The target is antibiotic biosynthesis monooxygenase from Pseudonocardia, possibly a single domain of it.

Target sequence: MTVIVITTLHGVTADGLREANRTQDATMQRIVEDARSKGCRHHVFAEAEDGSVVVFDEWTSREDFESFFGGQREIPDVMRAAGASATPTAASYTIIETTDSY

Starting antibody Fv, with its heavy chain (HC) and light chain (LC) each numbered sequentially: VH: EVQLVESGGGVVQPGRSLRLSCAASGFTFSSYAMHWVRQAPGKGPEWVAVIFSNGSDKHSADSVKGRFTISRDNSFNTLYLQMNSLGPEDTAVYYCARLPWIPIEGYNPSEFYFWGQGTLVTVSS VL: QSVLTQPPSVSGAPGQRVTISCTGSSSNNLEKNLVHWYQQLPGRAPKLLIFDNKPADSGVPDRFSGSKSGTSASLAITGLQTEDEAYYYCQSSEFSQGSWVFGGGTKVTVL

In silico complex, binder last:
Amino acid sequence: MTVIVITTLHGVTADGLREANRTQDATMQRIVEDARSKGCRHHVFAEAEDGSVVVFDEWTSREDFESFFGGQREIPDVMRAAGASATPTAASYTIIETTDSY
Amino acid sequence: EVQLVESGGGVVQPGRSLRLSCAASGFTFSSYAMHWVRQAPGKGPEWVAVIFSNGSDKHSADSVKGRFTISRDNSFNTLYLQMNSLGPEDTAVYYCARLPWIPIEGYNPSEFYFWGQGTLVTVSS
Amino acid sequence: QSVLTQPPSVSGAPGQRVTISCTGSSSNNLEKNLVHWYQQLPGRAPKLLIFDNKPADSGVPDRFSGSKSGTSASLAITGLQTEDEAYYYCQSSEFSQGSWVFGGGTKVTVL
């Protein structure tokens, strides 16, 4: 069942992420291409008002998200470059289909 | 239900080889990184090796590097450990394991971490 | 060569509190890694008990808890019971390498 996954990137700031994107662009492109091929339908970084950074994803299933992260070896290097201070944590939400969805 | 069943252990002389197998069921084996972990008698567990889902990204502990090779056959849902040049220090119970990289809120951690029952390897003359 | 350091043994009377420390090296900074605890009963495989600071499932008695402070982690057992006599291992995950580091284990003895 299709899920929204919100992943919190502990210790990462928006500026740190922009710097990691500048220095790790090819790696980040390989990661997103791999994610897309494994069921990621949408992917965006976001910053909260308190400065914390999250990843907002849409995945074909929670299992596809888990298996992607379980098989991916390059994500930790990018997160460390962005300033990660701890292992990320995630929350999964099953999409409720309503007529107003787009 | 996730099941991991190891086989191929036994008693061998120093310098010989063994190949361990782990039959996996109850999950999409081809999508997960898989691990071997061993535990020598009276000692703590020791991580041995990991192989990622693509089958080509793999790493092993320094204590076994060059002697042990982890591999997988995704069409038969089987993980392997080829152990060469065995010595007495390799005597242990060998476990295969599926371990998630990232915690997900709302799930019990015991649903992420799966170990098999283990297979005993004894290296003695 | 990373190894987590644990005391070889701790003991307590029934009902008492015991704690087991787990200390990383300079190359394994526990502040940034998840630290897990395993219980191993005699003749059994290790069993995940505590995932970082949370019980592994609802079957884990609430007298077991994990915590981290600085470069070390701790497992506490309150209200010690005779069935808690076992070996306990800490384990950390290397964030960047997909590898695992274990402690040498602590024997808990119930007096």

Every structure and binding outcome here is predicted by computation, and none has been measured.

## HC 57 and 104

What happens on changing HC aspartate 57 to tryptophan and isoleucine 104 to threonine?

Prediction: Binding is much weaker than for the starting design, our first reference. Asp57 only grazes target Arg73, whereas Ile104 rests against target Phe65, Glu66 and Ala90. Polar threonine may suit that patch poorly, but the mutant has no reliable pose, and either replacement could be responsible.

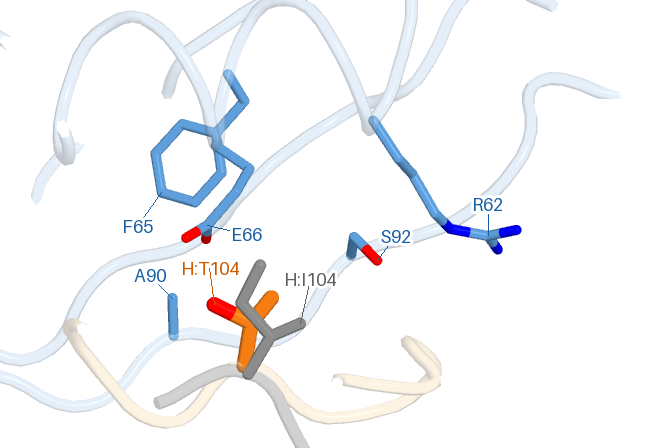
HC isoleucine 104 to threonine near target Phe65, Glu66 and Ala90, with the old side chain gray, the new orange and target residues blue. Dashes in these pictures mark polar contacts in a single prediction; the discussion ignores those that don't recur across predictions.

## HC 102 and LC 32

How does HC isoleucine 102 to valine fare with LC lysine 32 to leucine?

Prediction: Affinity is lower. In the reference, Ile102 in CDR-H3 meets the hydrophobic target residues Phe65, Phe69 and Pro88, while Lys32 skims target Ser85 to Thr87. Valine may fill less of the patch, though the mutant's placement is uncertain.

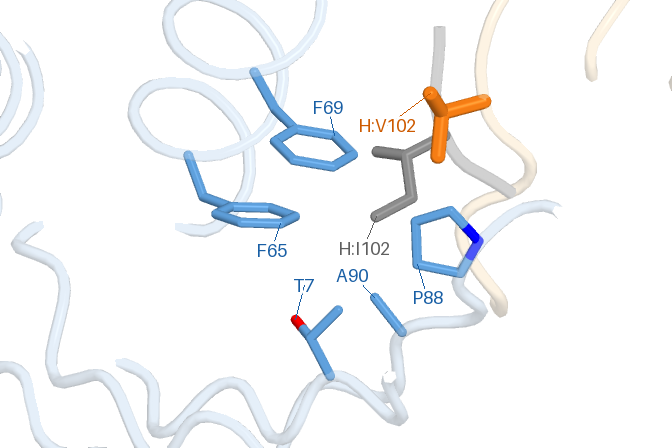
HC isoleucine 102 to valine near target Phe65, Phe69 and Pro88.

## HC 33 and 101

What about HC alanine 33 to threonine and tryptophan 101 to leucine?

Prediction: The mutant binds more weakly, with no dependable pose. Ala33 normally forms a backbone hydrogen bond with target Gly70, and Trp101 covers target Phe69, Gly70 and Pro76. Losing the broad ring or crowding that bond could each matter.

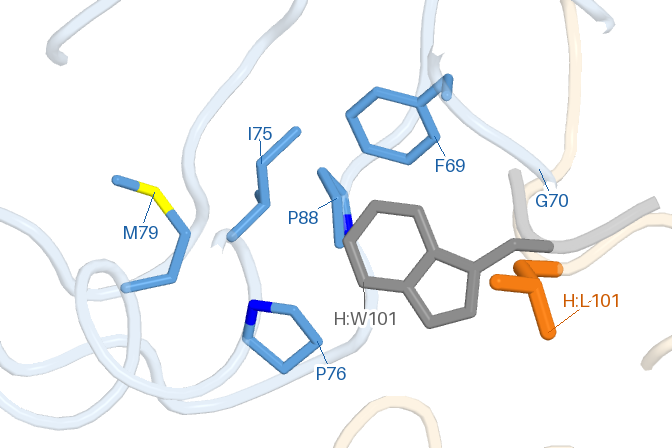
HC tryptophan 101 to leucine near target Phe69, Gly70 and Pro76.

## HC 101, 102 and 107

What follows from HC tryptophan 101 to tyrosine, isoleucine 102 to leucine and tyrosine 107 to lysine?

Prediction: Affinity drops, and the pose is unresolved. The first two replacements reshape the surface facing target Phe69. The third trades a ring lying against target Arg62 for a positive charge that might repel it. Their effects cannot be separated.

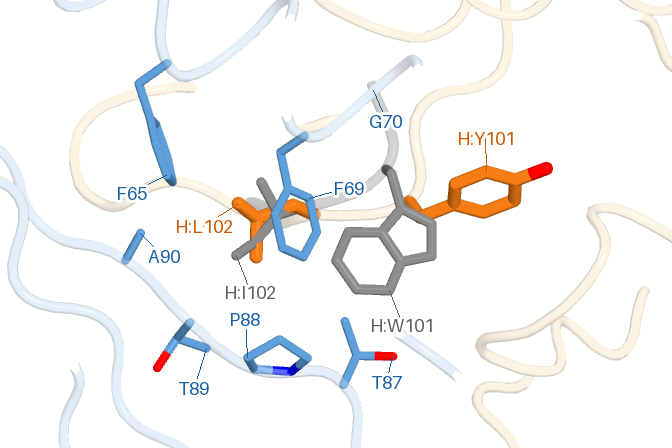
HC tryptophan 101 to tyrosine and isoleucine 102 to leucine near target Phe65, Phe69 and Gly70.

## HC 102

What does HC isoleucine 102 to valine do alone?

Prediction: Binding weakens, so this replacement is costly even without the LC change. Valine is just one carbon shorter. No trustworthy pose emerges, but the result suggests that target Phe65, Phe69 and Pro88 call for isoleucine's particular size and shape.

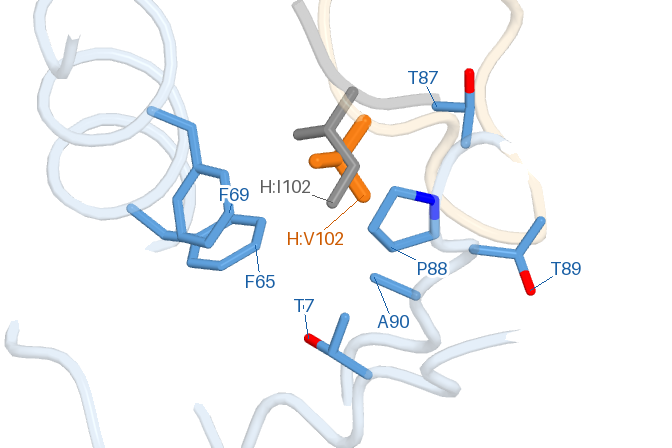
HC isoleucine 102 to valine beside target Phe65, Phe69 and Pro88.

## HC 102 and 104, LC 32

Suppose we change HC isoleucine 102 to leucine, HC isoleucine 104 to leucine and LC lysine 32 to leucine?

Prediction: Affinity falls, and the mutant cannot be placed with confidence. Both isoleucines touch target Phe65 in the reference. Leucine is similarly hydrophobic but branches farther out, so shape may matter, although the LC replacement clouds that inference.

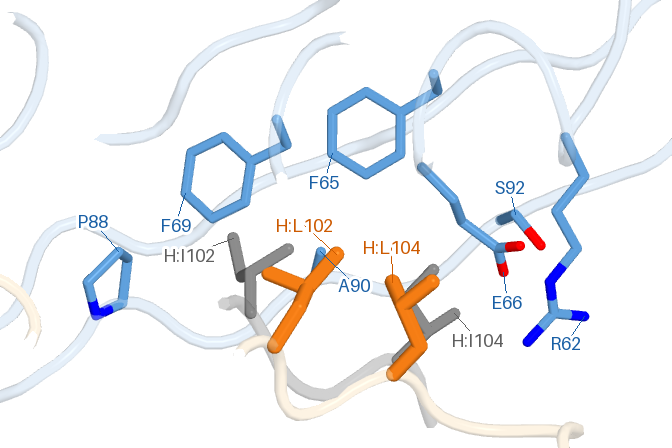
HC isoleucines 102 and 104 to leucine near target Phe65, Glu66 and Phe69.

## HC 32 and 107, LC 96

What comes of HC tyrosine 32 to arginine, HC tyrosine 107 to phenylalanine and LC serine 96 to glycine?

Prediction: Binding is weaker. Originally Tyr32 leans on target Ser67, Tyr107 meets target Arg62, and Ser96 brushes target Arg73, Pro76 and Arg80. Arginine adds charge and glycine adds flexibility, but without a settled pose the cause is unclear.

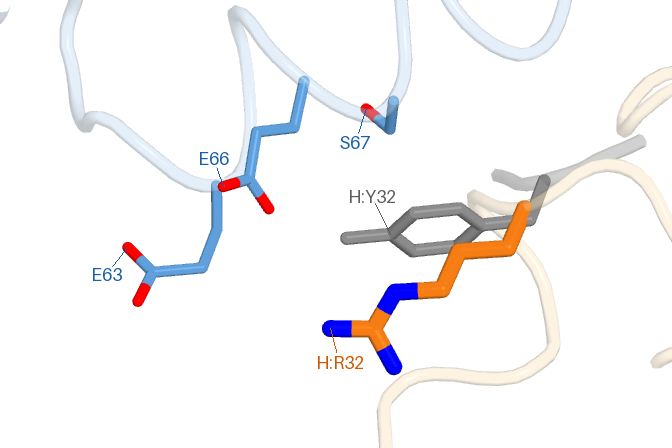
HC tyrosine 32 to arginine, overlaid on the reference pose near target Glu63, Glu66 and Ser67.

## HC 105

How does HC glutamate 105 to tryptophan affect binding?

Prediction: Affinity is lower. Glu105 touches target Ala91 and hydrogen-bonds, backbone to backbone, with Ala90 in a target strand. A bulky ring might disturb this pairing, though the mutant's pose is too uncertain to tell.

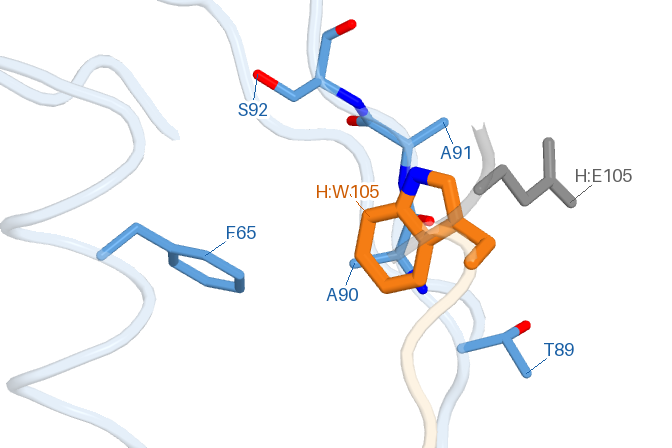
HC glutamate 105 to tryptophan, overlaid on the reference pose near target Ala90, Ala91 and Ser92.

## HC 105, LC 32 and 53

And HC glutamate 105 to proline, with LC lysine 32 to isoleucine and asparagine 53 to threonine?

Prediction: Binding is far weaker, with no reliable pose. Proline restricts the backbone and lacks an amide hydrogen, so it could disrupt pairing with target Ala90. Lys32 has only marginal contact and Asn53 nothing consistent, but their replacements may contribute.

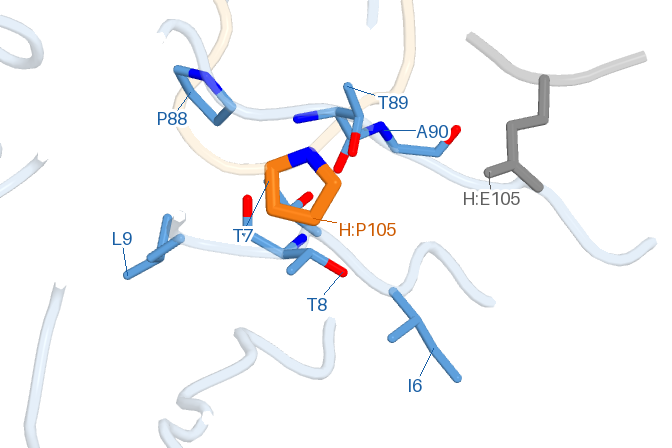
HC glutamate 105 to proline, overlaid on the reference pose near target Pro88, Thr89 and Ala90.

## HC 59

What is the effect of HC histidine 59 to asparagine?

Prediction: Binding is stronger, and this mutant becomes the reference. His59 in CDR-H2 only glances off target Arg73, and Asn59 makes no lasting contact. Meanwhile HC Ser53 gains a hydrogen bond to target Lys38. The benefit may be indirect, as these contacts do not fully explain it.

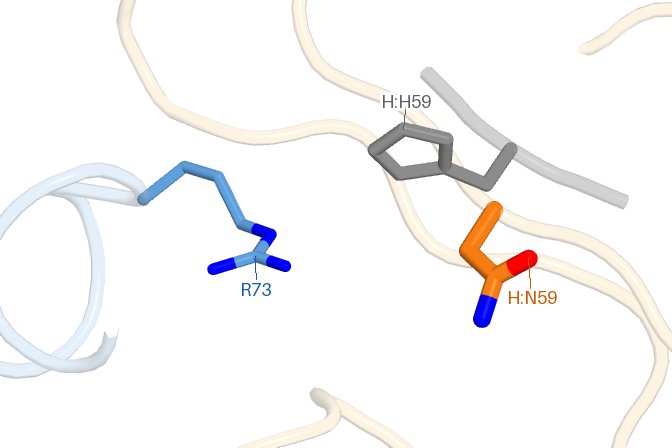
HC histidine 59 to asparagine near target Arg73.

## HC 53 and LC 34

What if we change HC serine 53 to histidine and LC leucine 34 to methionine?

Prediction: Affinity falls sharply, and the pose becomes doubtful. In the reference, Ser53 hydrogen-bonds with target Lys38 and the backbone of target Gly71, while Leu34 touches target Thr87. Histidine may be too large for such close quarters, though methionine could share the blame.

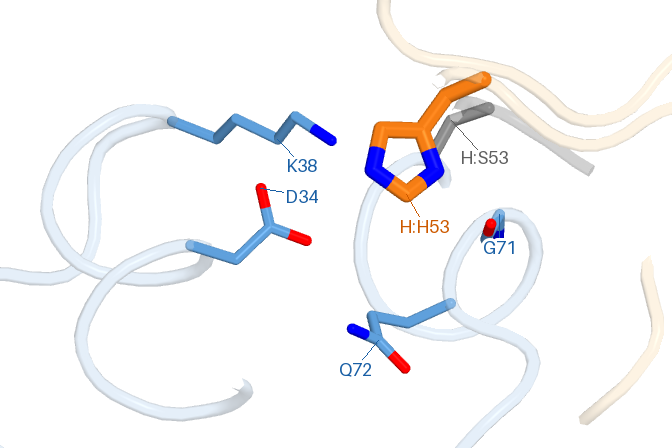
HC serine 53 to histidine, overlaid on the reference pose near target Lys38 and Gly71.

## LC 98

Where does LC glycine 98 to histidine lead?

Prediction: Affinity is about the same, so the reference stays. Gly98 has no persistent contact, whereas histidine hydrogen-bonds to target Arg73 and touches target Pro76. The cost of shedding water or losing glycine's flexibility may offset these additions.

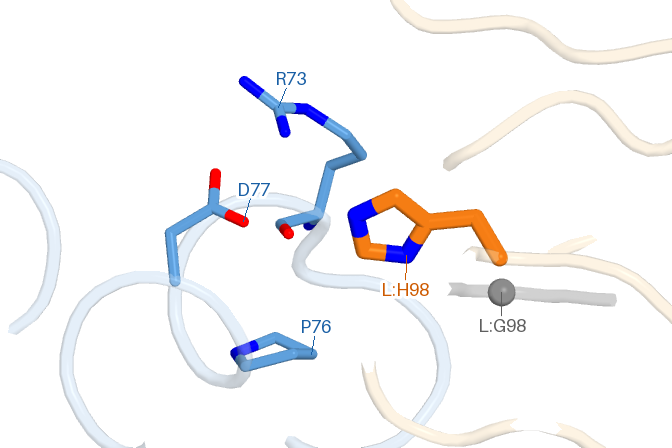
LC glycine 98 to histidine near target Arg73 and Pro76.

## HC 112, LC 33 and 96

How do HC phenylalanine 112 to tyrosine, LC asparagine 33 to glutamate and LC serine 96 to phenylalanine perform together?

Prediction: Affinity is higher, and all three are carried forward. Tyr112 keeps the contacts with target Glu63 and Glu66. Glu33 hydrogen-bonds to target Thr87, where asparagine had no steady partner. Phe96 spreads over target Pro76, Arg80, Ala84 and Ala86, and its backbone bonds to target Arg73 instead of Arg80. The added hydrophobic cover plausibly helps, though no replacement is isolated. The bond from HC Ser53 to target Lys38 disappears.

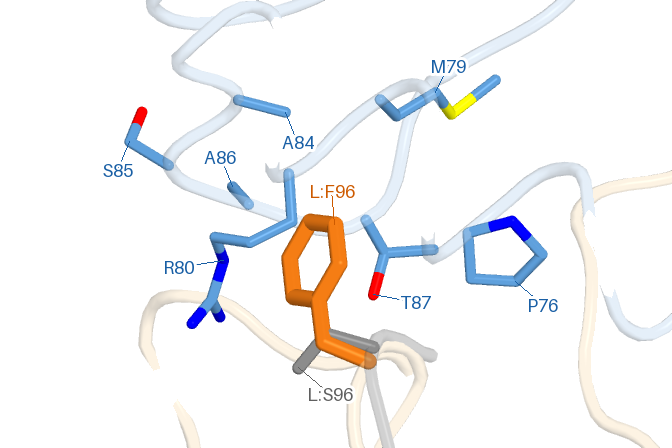
LC serine 96 to phenylalanine near target Pro76, Arg80, Ala84 and Ala86.

## HC 112 and LC 95

What results from HC tyrosine 112 to serine and LC phenylalanine 95 to tyrosine?

Prediction: Binding strengthens, making this the new reference. Ser112 exchanges ring contacts with target Glu63 and Glu66 for a hydrogen bond to Glu66, a reasonable fit for an acidic surface. Tyr95 retains phenylalanine's contacts with target Phe69, Pro76, Met79, Thr87 and Pro88. CDR-H3 contacts also shift, and either replacement could account for the gain.

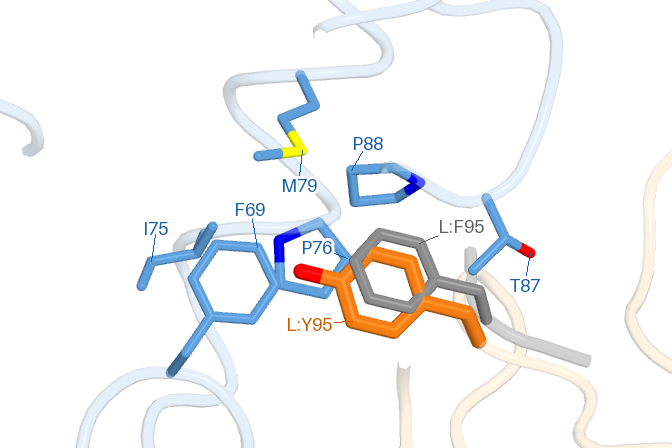
LC phenylalanine 95 to tyrosine near target Phe69, Pro76, Met79 and Pro88.

## HC 57 and LC 95

What about HC aspartate 57 to serine with LC tyrosine 95 to isoleucine?

Prediction: Binding is weaker. Ser57 still touches target Arg73 but lacks aspartate's complementary charge. Ile95 keeps target Thr87 and Pro88 while losing Phe69, Pro76 and Met79, suggesting that a ring spans this patch better. The salt bridge from HC Glu111 to target Arg62 also goes.

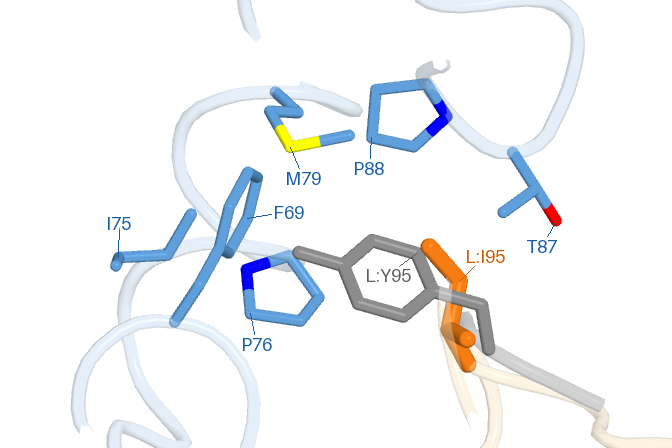
LC tyrosine 95 to isoleucine near target Phe69, Pro76, Met79 and Pro88.

## LC 96

What happens with LC phenylalanine 96 to aspartate?

Prediction: Affinity is much lower. Aspartate forms a salt bridge with target Arg80 but gives up the ring's contacts with target Pro76, Ala84, Ala86 and Thr87. Elsewhere, HC Trp101 and Glu111 lose their bonds to target Gly70 and Arg62. Charge pairing seems a poor substitute for hydrophobic cover here.

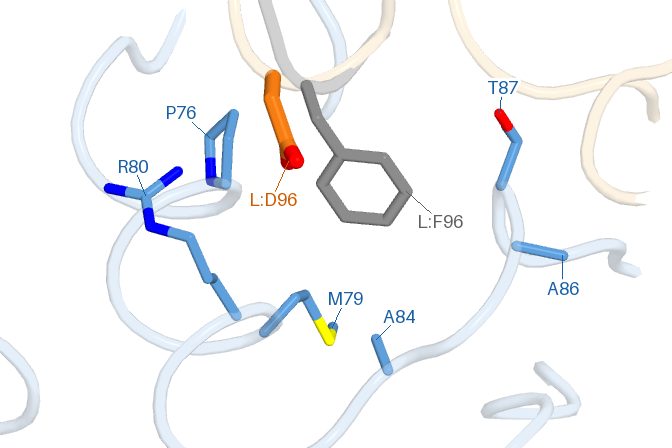
LC phenylalanine 96 to aspartate near target Pro76, Arg80 and Ala86.

## HC 100, 103 and 107

How does the mutant with HC proline 100 to leucine, proline 103 to valine and tyrosine 107 to phenylalanine compare?

Prediction: Binding is essentially unchanged, and none is kept. Leu100 meets target Glu66 more fully than proline. Val103 loses target Thr89 but preserves the backbone bond to target Ala90, and Phe107 still lies against target Arg62. Gains and losses may cancel.

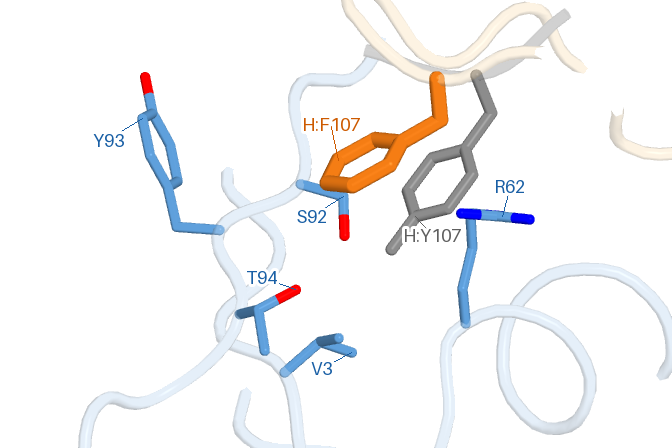
HC tyrosine 107 to phenylalanine near target Arg62.

## LC 32

What does LC lysine 32 to arginine do?

Prediction: Affinity holds about level, and lysine stays. Arginine loses contact with target Ser85 but retains the backbone pairing with target Thr87, which may matter more than the choice of positive side chain.

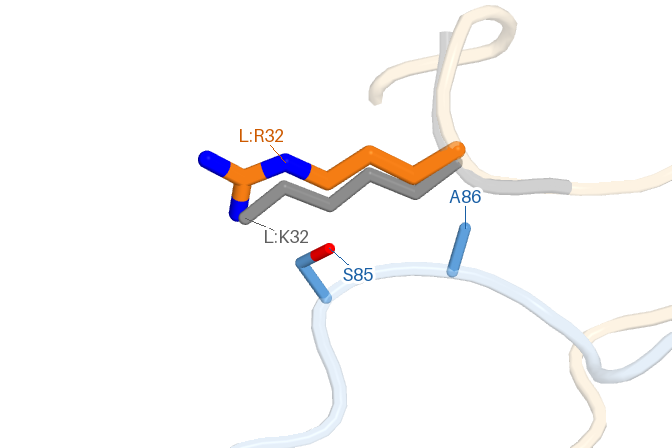
LC lysine 32 to arginine near target Ser85 and Ala86.

## The final design

The best design overall carries HC Asn59 and Ser112 with LC Glu33, Tyr95 and Phe96. Its predicted binding is far stronger than the starting design's, and its modelled interface is confident.

Final sequence: VH: EVQLVESGGGVVQPGRSLRLSCAASGFTFSSYAMHWVRQAPGKGPEWVAVIFSNGSDKNSADSVKGRFTISRDNSFNTLYLQMNSLGPEDTAVYYCARLPWIPIEGYNPSESYFWGQGTLVTVSS VL: QSVLTQPPSVSGAPGQRVTISCTGSSSNNLEKELVHWYQQLPGRAPKLLIFDNKPADSGVPDRFSGSKSGTSASLAITGLQTEDEAYYYCQSSEYFQGSWVFGGGTKVTVL

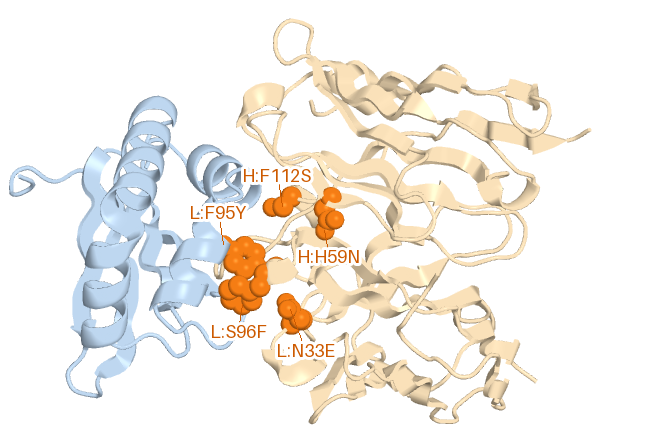
The final complex, with the target pale blue, the binder pale orange and side chains that differ from the start as orange spheres.

## What does this target want?

The predictions favor hydrophobic cover of target Phe65, Phe69 and Pro88, with isoleucine at HC 102 and probably 104. They also favor aromatic rings at LC 95 and 96 over target Pro76 and its surroundings. HC Trp101, against target Gly70, appears worth keeping, though it is never replaced alone.

Polar contacts complete the modelled interface. HC 103 and 105 pair with the target backbone at Ala90, HC Glu111 bridges to target Arg62, and HC Ser112 bonds to target Glu66. A small HC Ser53 sits against target Gly71, and LC Lys32 and Glu33 hold target Thr87. At HC 59, asparagine is favored over histidine despite making no steady contact.

The predictions argue against valine at HC 102, tryptophan at HC 105 and especially aspartate at LC 96. Proline at HC 105, histidine at HC 53 and isoleucine at LC 95 are suspect, but appear only in combinations. An extra hydrogen bond or salt bridge does not by itself ensure higher predicted affinity.